Editing a minibinder against the ATP synthase epsilon chain

A glutamate on a strand of the target offers a binder both its backbone and its charged side chain. That target is the ATP synthase epsilon chain from the Parcubacteria group, possibly just one domain of it.

Target: MKIHFEITTPERQFVKDEVDSVTAMTQVGELTILNNHIPLVVPVAPGEVRVKKDGEELYFAVAGGFLEVRRELKGEPHDTRATILADSAVRVEEIEEVEAEQARQRAKKAMEEYKTTDSEKFAEATAAFERALSQLHVARRRKARGQTGIQQE

Starting 90-residue minibinder: GGYRRKLAIIEAETPNAIIEAYAYESEEYPDEADFVILLKLKDGNPKPHASAIWLKIEDVTEESLKEKLEEWLKAIGEKDLKVKRFEKLN

All structures and binding effects here come from computed models of the complex, with nothing measured. Each step edits the parent, the best binder so far. Residues belong to the binder unless marked as the target's.

Step 1. Problem: Ile76, in helix 1, rests against target Thr32. What does Ile76Arg do? Solution: It is predicted to diminish binding and is dropped. Arginine forms a salt bridge with target Glu30 but sits near target Arg50, so repulsion and lost packing probably outweigh the gain.

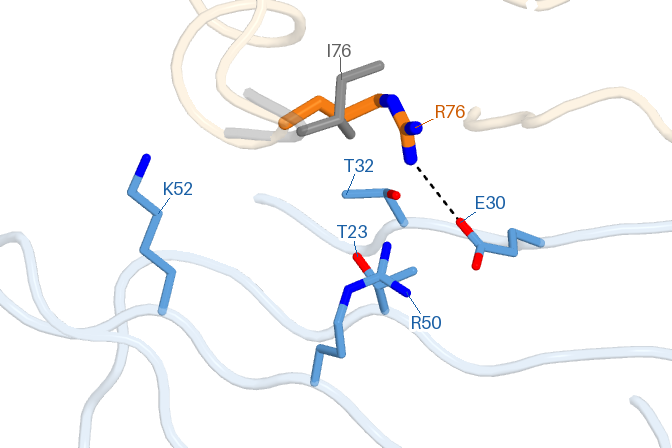
Ile76Arg, with the old side chain gray, the new one orange, and target residues including Glu30, Thr32 and Arg50 blue. The close-ups each come from a single predicted structure, whose polar contacts are dashed; a bond that most other predictions lack is treated as absent in the text.

Step 2. Problem: Glu71, in helix 1, grazes target Leu34. How does Glu71Asp fare? Solution: It is predicted to be neutral, and the parent stays. The shorter acid makes no lasting contact, but there was apparently little to lose.

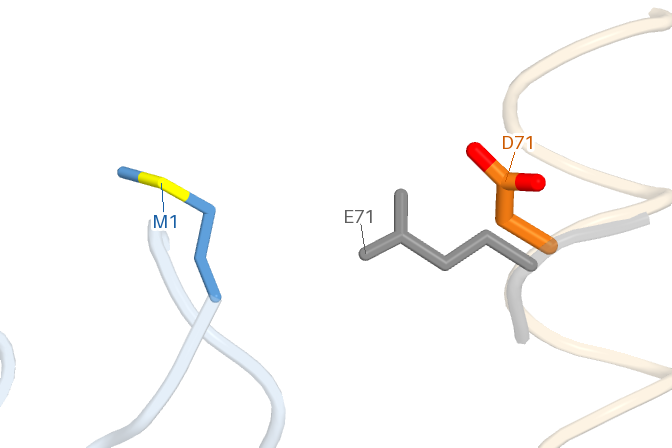
Glu71Asp, with target Met1.

Step 3. Problem: Glu32, on strand 3, forms a salt bridge with target Arg71. What follows from Glu32Thr? Solution: The design ranks far lower and is discarded. Short, uncharged threonine loses the bridge, the likely cause. Nearby, Asp31 parts from target Lys74, Asp34 leaves target Ile38, and Trp54 shifts its packing from target Asn36 to target Ile38 and Pro39.

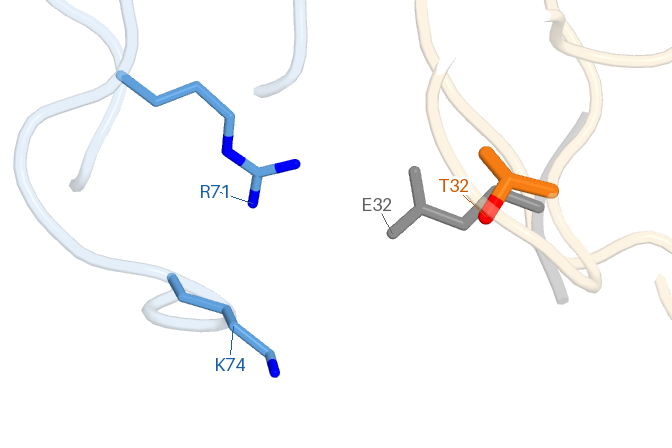
Glu32Thr, with target Arg71 and Lys74.

Step 4. Problem: Trp54, on strand 4, hydrogen-bonds to target Asn36 and lies against it and target Arg71. What does Trp54Leu do? Solution: It is predicted to be deleterious, so tryptophan stays. Leucine keeps the backbone pairing and touches target Ile38 and Arg71, but cannot replace the indole's hydrogen bond to the target Asn36 backbone. That may explain the drop, along with Tyr29 and Asp31 losing target Lys74.

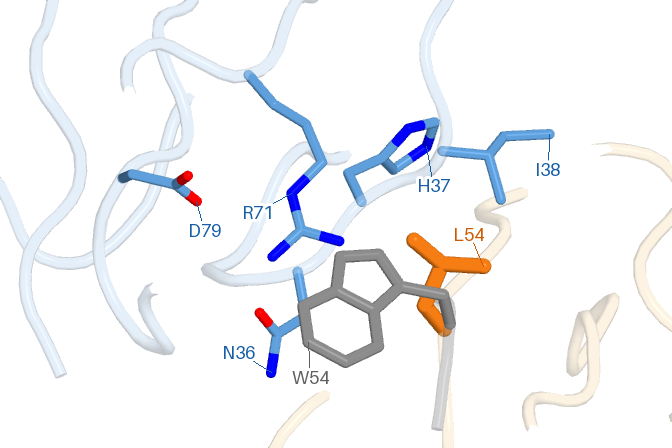
Trp54Leu, with target Asn36, His37, Ile38 and Arg71.

Step 5. Problem: Tyr29, in a loop, leans on target Arg71 and Lys74. How does Tyr29Asp compare? Solution: It is predicted to bind far worse and is rejected. Aspartate finds no stable partner, and Asp31, Ala75 and Ile76 lose target Lys74, Lys52 and Thr32, respectively. The target's long basic side chains seem to need a ring to lie against here more than another opposite charge.

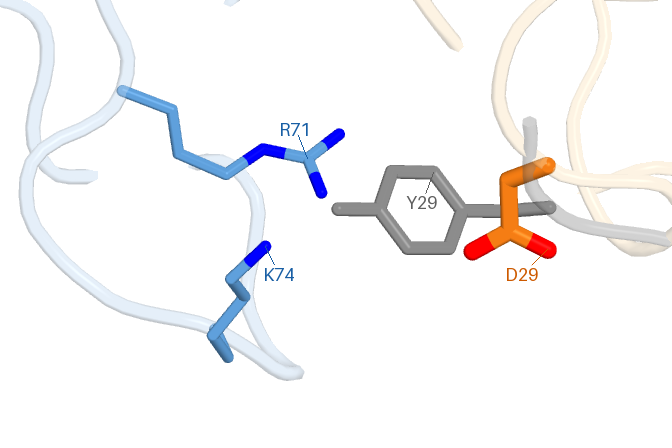
Tyr29Asp, with target Arg71 and Lys74.

Step 6. Problem: The binder's own Lys74, in helix 1, brushes target Lys52. What comes of Lys74His? Solution: It ranks level with the parent and is not kept. A hydrogen bond to target Lys52 appears, but it uses the binder's backbone, so the side chain probably matters little.

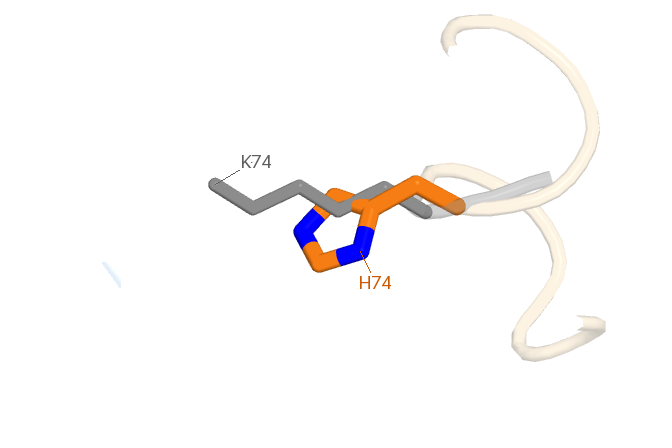
Lys74His, with no target residue near enough to draw.

Step 7. Problem: Glu71 only just reaches target Leu34 from helix 1. What about Glu71Trp? Solution: Predicted binding is about the same, and the parent stands. Tryptophan does settle against target Leu34, but with aspartate also neutral, this position looks peripheral.

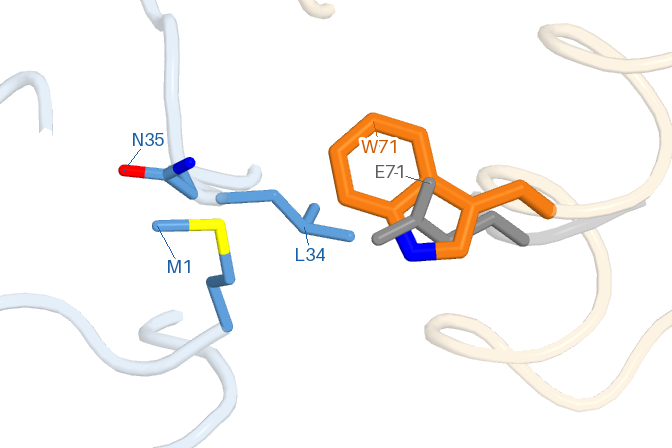
Glu71Trp, with target Met1, Leu34 and Asn35.

Step 8. Problem: On strand 4, Ala50 pairs backbones with target Glu30 and Thr32, and Ser51 hydrogen-bonds to the latter's backbone. What do Ala50Met and Ser51Thr do together? Solution: They are predicted to boost binding, and both enter the parent. Those bonds persist, while methionine adds packing against target Val28, Gly29 and Leu31. Extra nonpolar burial or threonine's preference for strands could be responsible, as neither edit is tested alone.

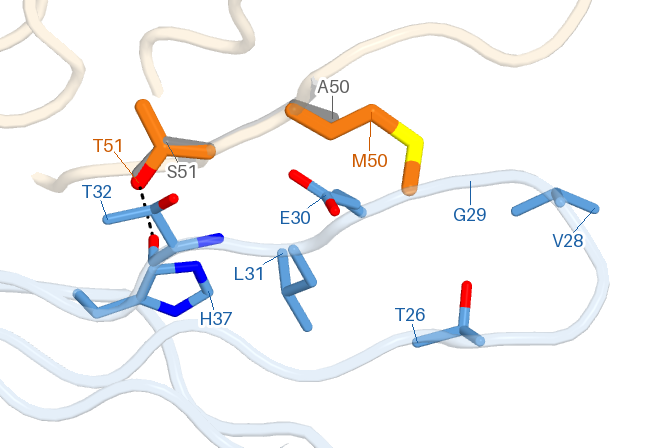
Ala50Met and Ser51Thr, with target residues including Val28 through Thr32.

Step 9. Problem: His49, on strand 4, touches and hydrogen-bonds to target Glu30. How does His49Lys fare? Solution: The design ranks higher and becomes the parent. Lysine still lies along target Glu30 and now forms a salt bridge with it. A full positive charge probably suits this acid better than a mostly neutral histidine does.

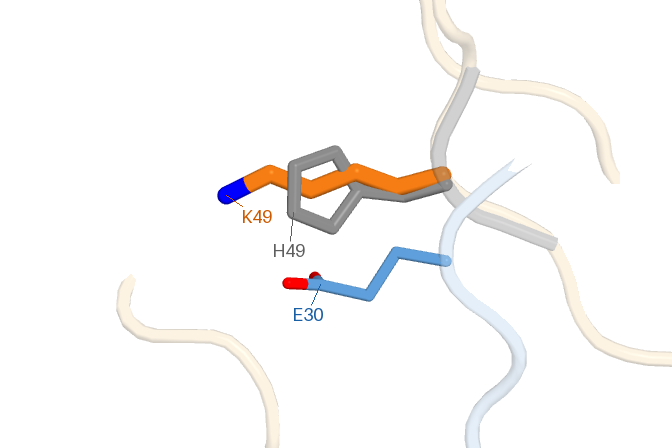
His49Lys, with target Glu30.

Step 10. Problem: Loop residue Pro48 pairs backbones with target Glu30, and Lys74 skims target Lys52. What follows from Pro48Ile with Lys74Ser? Solution: The pair is predicted to be neutral and is left behind. Isoleucine keeps the backbone bond and serine the faint contact, suggesting that neither needs a particular side chain.

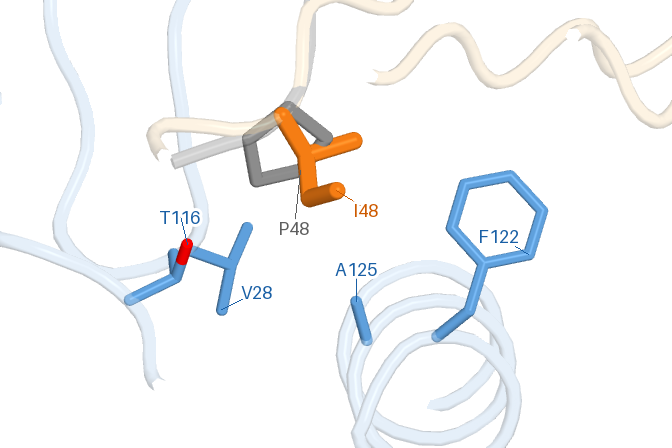
Pro48Ile, with the old binder laid onto the new pose, and target Val28, Thr116, Phe122 and Ala125.

Step 11. Problem: Pro48 bonds to the target Glu30 backbone, while Met50 covers target Val28, Gly29 and Leu31. What do Pro48Tyr and Met50Ser do? Solution: The rank hardly moves, so the parent remains. Serine gives up that packing but keeps the strand pairing and adds a hydrogen bond to the target Glu30 backbone. Tyr48 adds a backbone bond with target Val28. These gains may offset the loss, or methionine's packing may matter little.

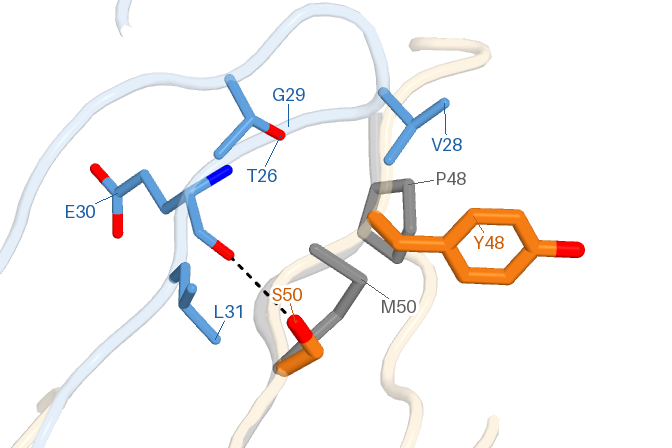
Met50Ser and Pro48Tyr, with target Thr26 and Val28 through Leu31.

Step 12. Problem: In this parent, Tyr29 rests on target Lys74, and Asp34, on strand 3, touches target Ile38. How do Tyr29Phe and Asp34Glu fare? Solution: They are predicted to be neutral together and are not adopted. Phenylalanine lies against target Arg71 and Leu73, and Glu34 still meets target Ile38. Asp31 loses its salt bridge, while Lys47 gains a hydrogen bond to the target Gln27 backbone. At position 29, the ring seems more important than the hydroxyl.

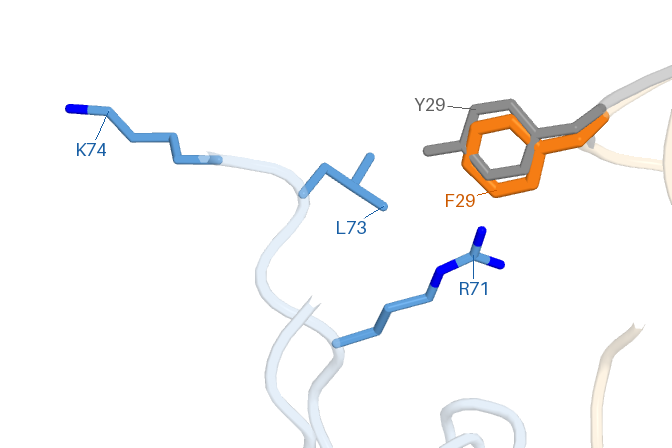
Tyr29Phe, with target Arg71, Leu73 and Lys74.

Step 13. Problem: Ala52, on strand 4, bonds through its backbone to target His37 and Ile38 and nestles against the latter. What does Ala52Gly do? Solution: Predicted binding is essentially unchanged, and alanine stays. Glycine loses the packing but keeps the bonds, and Met50 gains contact with target Glu30. The backbone probably does most of the work here.

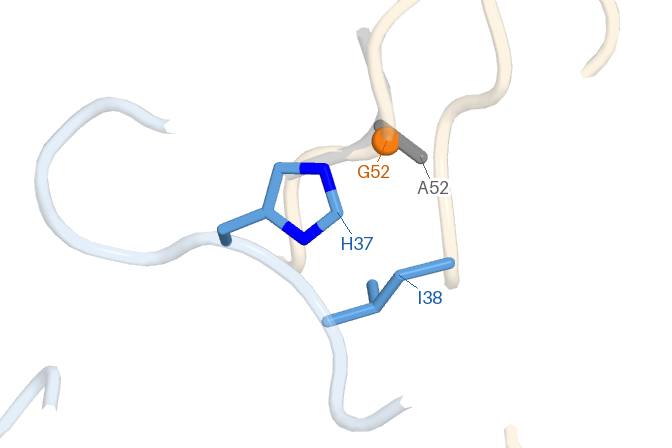
Ala52Gly, with target His37 and Ile38.

Step 14. Problem: Val83, on strand 5, has no persistent contact with the target. What comes of Val83Ile? Solution: It ranks alongside the parent and is set aside. Isoleucine likewise stays off the interface, which probably explains the result.

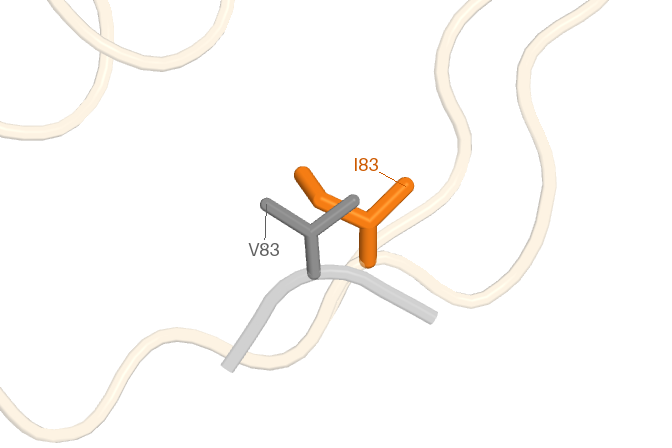
Val83Ile, with no target residue near enough to draw.

Step 15. Problem: Trp72, in helix 1, presses against target Thr32 and Leu34. How does Trp72Phe compare? Solution: It is predicted to be beneficial and joins the parent. Phenylalanine touches the same residues, and the backbone of binder Lys74 gains a hydrogen bond to target Lys52. The smaller ring may let the helix sit better, though the contacts do not settle why, since the same bond brings no gain in step 6.

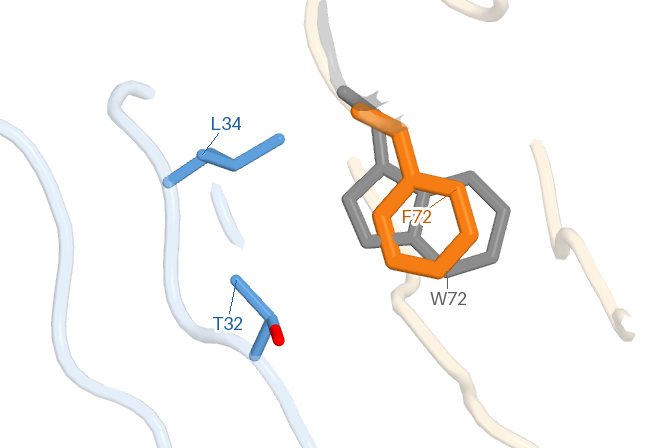
Trp72Phe, with target Thr32 and Leu34.

Step 16. Problem: Lys49 forms a salt bridge with target Glu30, while Ile76 now only brushes target Glu30, Thr32 and Arg50. What follows from Lys49Asn with Ile76Tyr? Solution: The design is predicted to bind far worse, and neither edit is kept. Asparagine trades the bridge for hydrogen bonds to target Glu30 and Thr32, and tyrosine also bonds to target Thr32. Phe72 leaves that threonine, and binder Lys74 loses its bond to target Lys52. Lost charge, added bulk or both may be to blame.

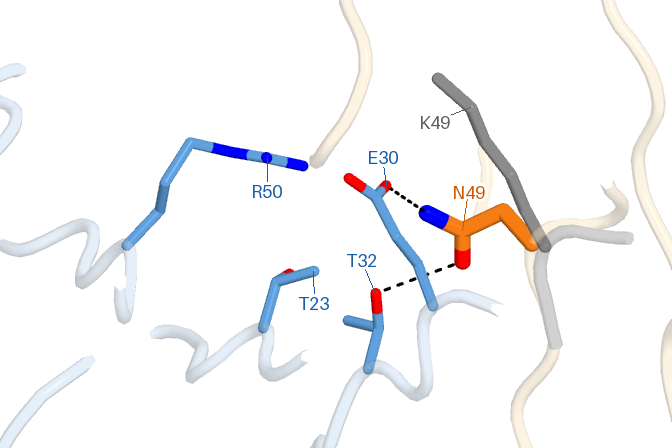
Lys49Asn, with target Thr23, Glu30, Thr32 and Arg50.

The best design carries His49Lys, Ala50Met, Ser51Thr and Trp72Phe. It ranks far higher than the start, and its interface is predicted with confidence.

Final design: GGYRRKLAIIEAETPNAIIEAYAYESEEYPDEADFVILLKLKDGNPKPKMTAIWLKIEDVTEESLKEKLEEFLKAIGEKDLKVKRFEKLN

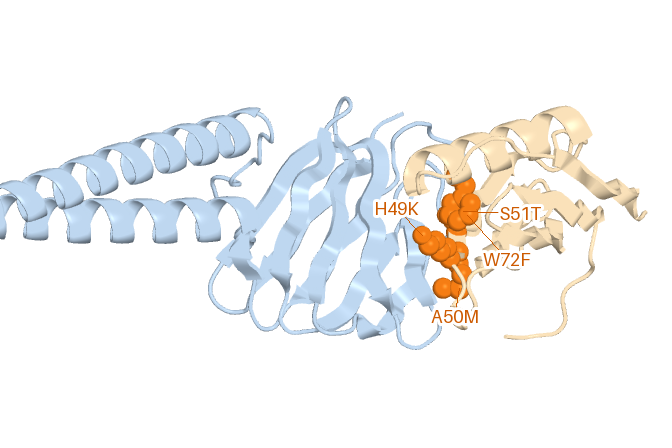
The final complex, with the target pale blue, the binder pale orange, and side chains that differ from the start as orange spheres.

The predictions favor a binder whose residues 48 to 54 pair backbones with target Glu30, Thr32, Asn36 and Ile38. Along that stretch, they prefer lysine at 49 facing target Glu30, methionine and threonine together at 50 and 51, and tryptophan at 54. Around it, they favor glutamate at 32 for target Arg71, an aromatic ring at 29, phenylalanine over tryptophan at 72, and nonpolar isoleucine at 76. Positions 48, 52, 71, 74 and 83 tolerate the edits tried. The models argue against removing the charge at 32, replacing the rings at 29 or 54 with smaller side chains, placing arginine at 76 beside target Arg50, or combining asparagine at 49 with tyrosine at 76.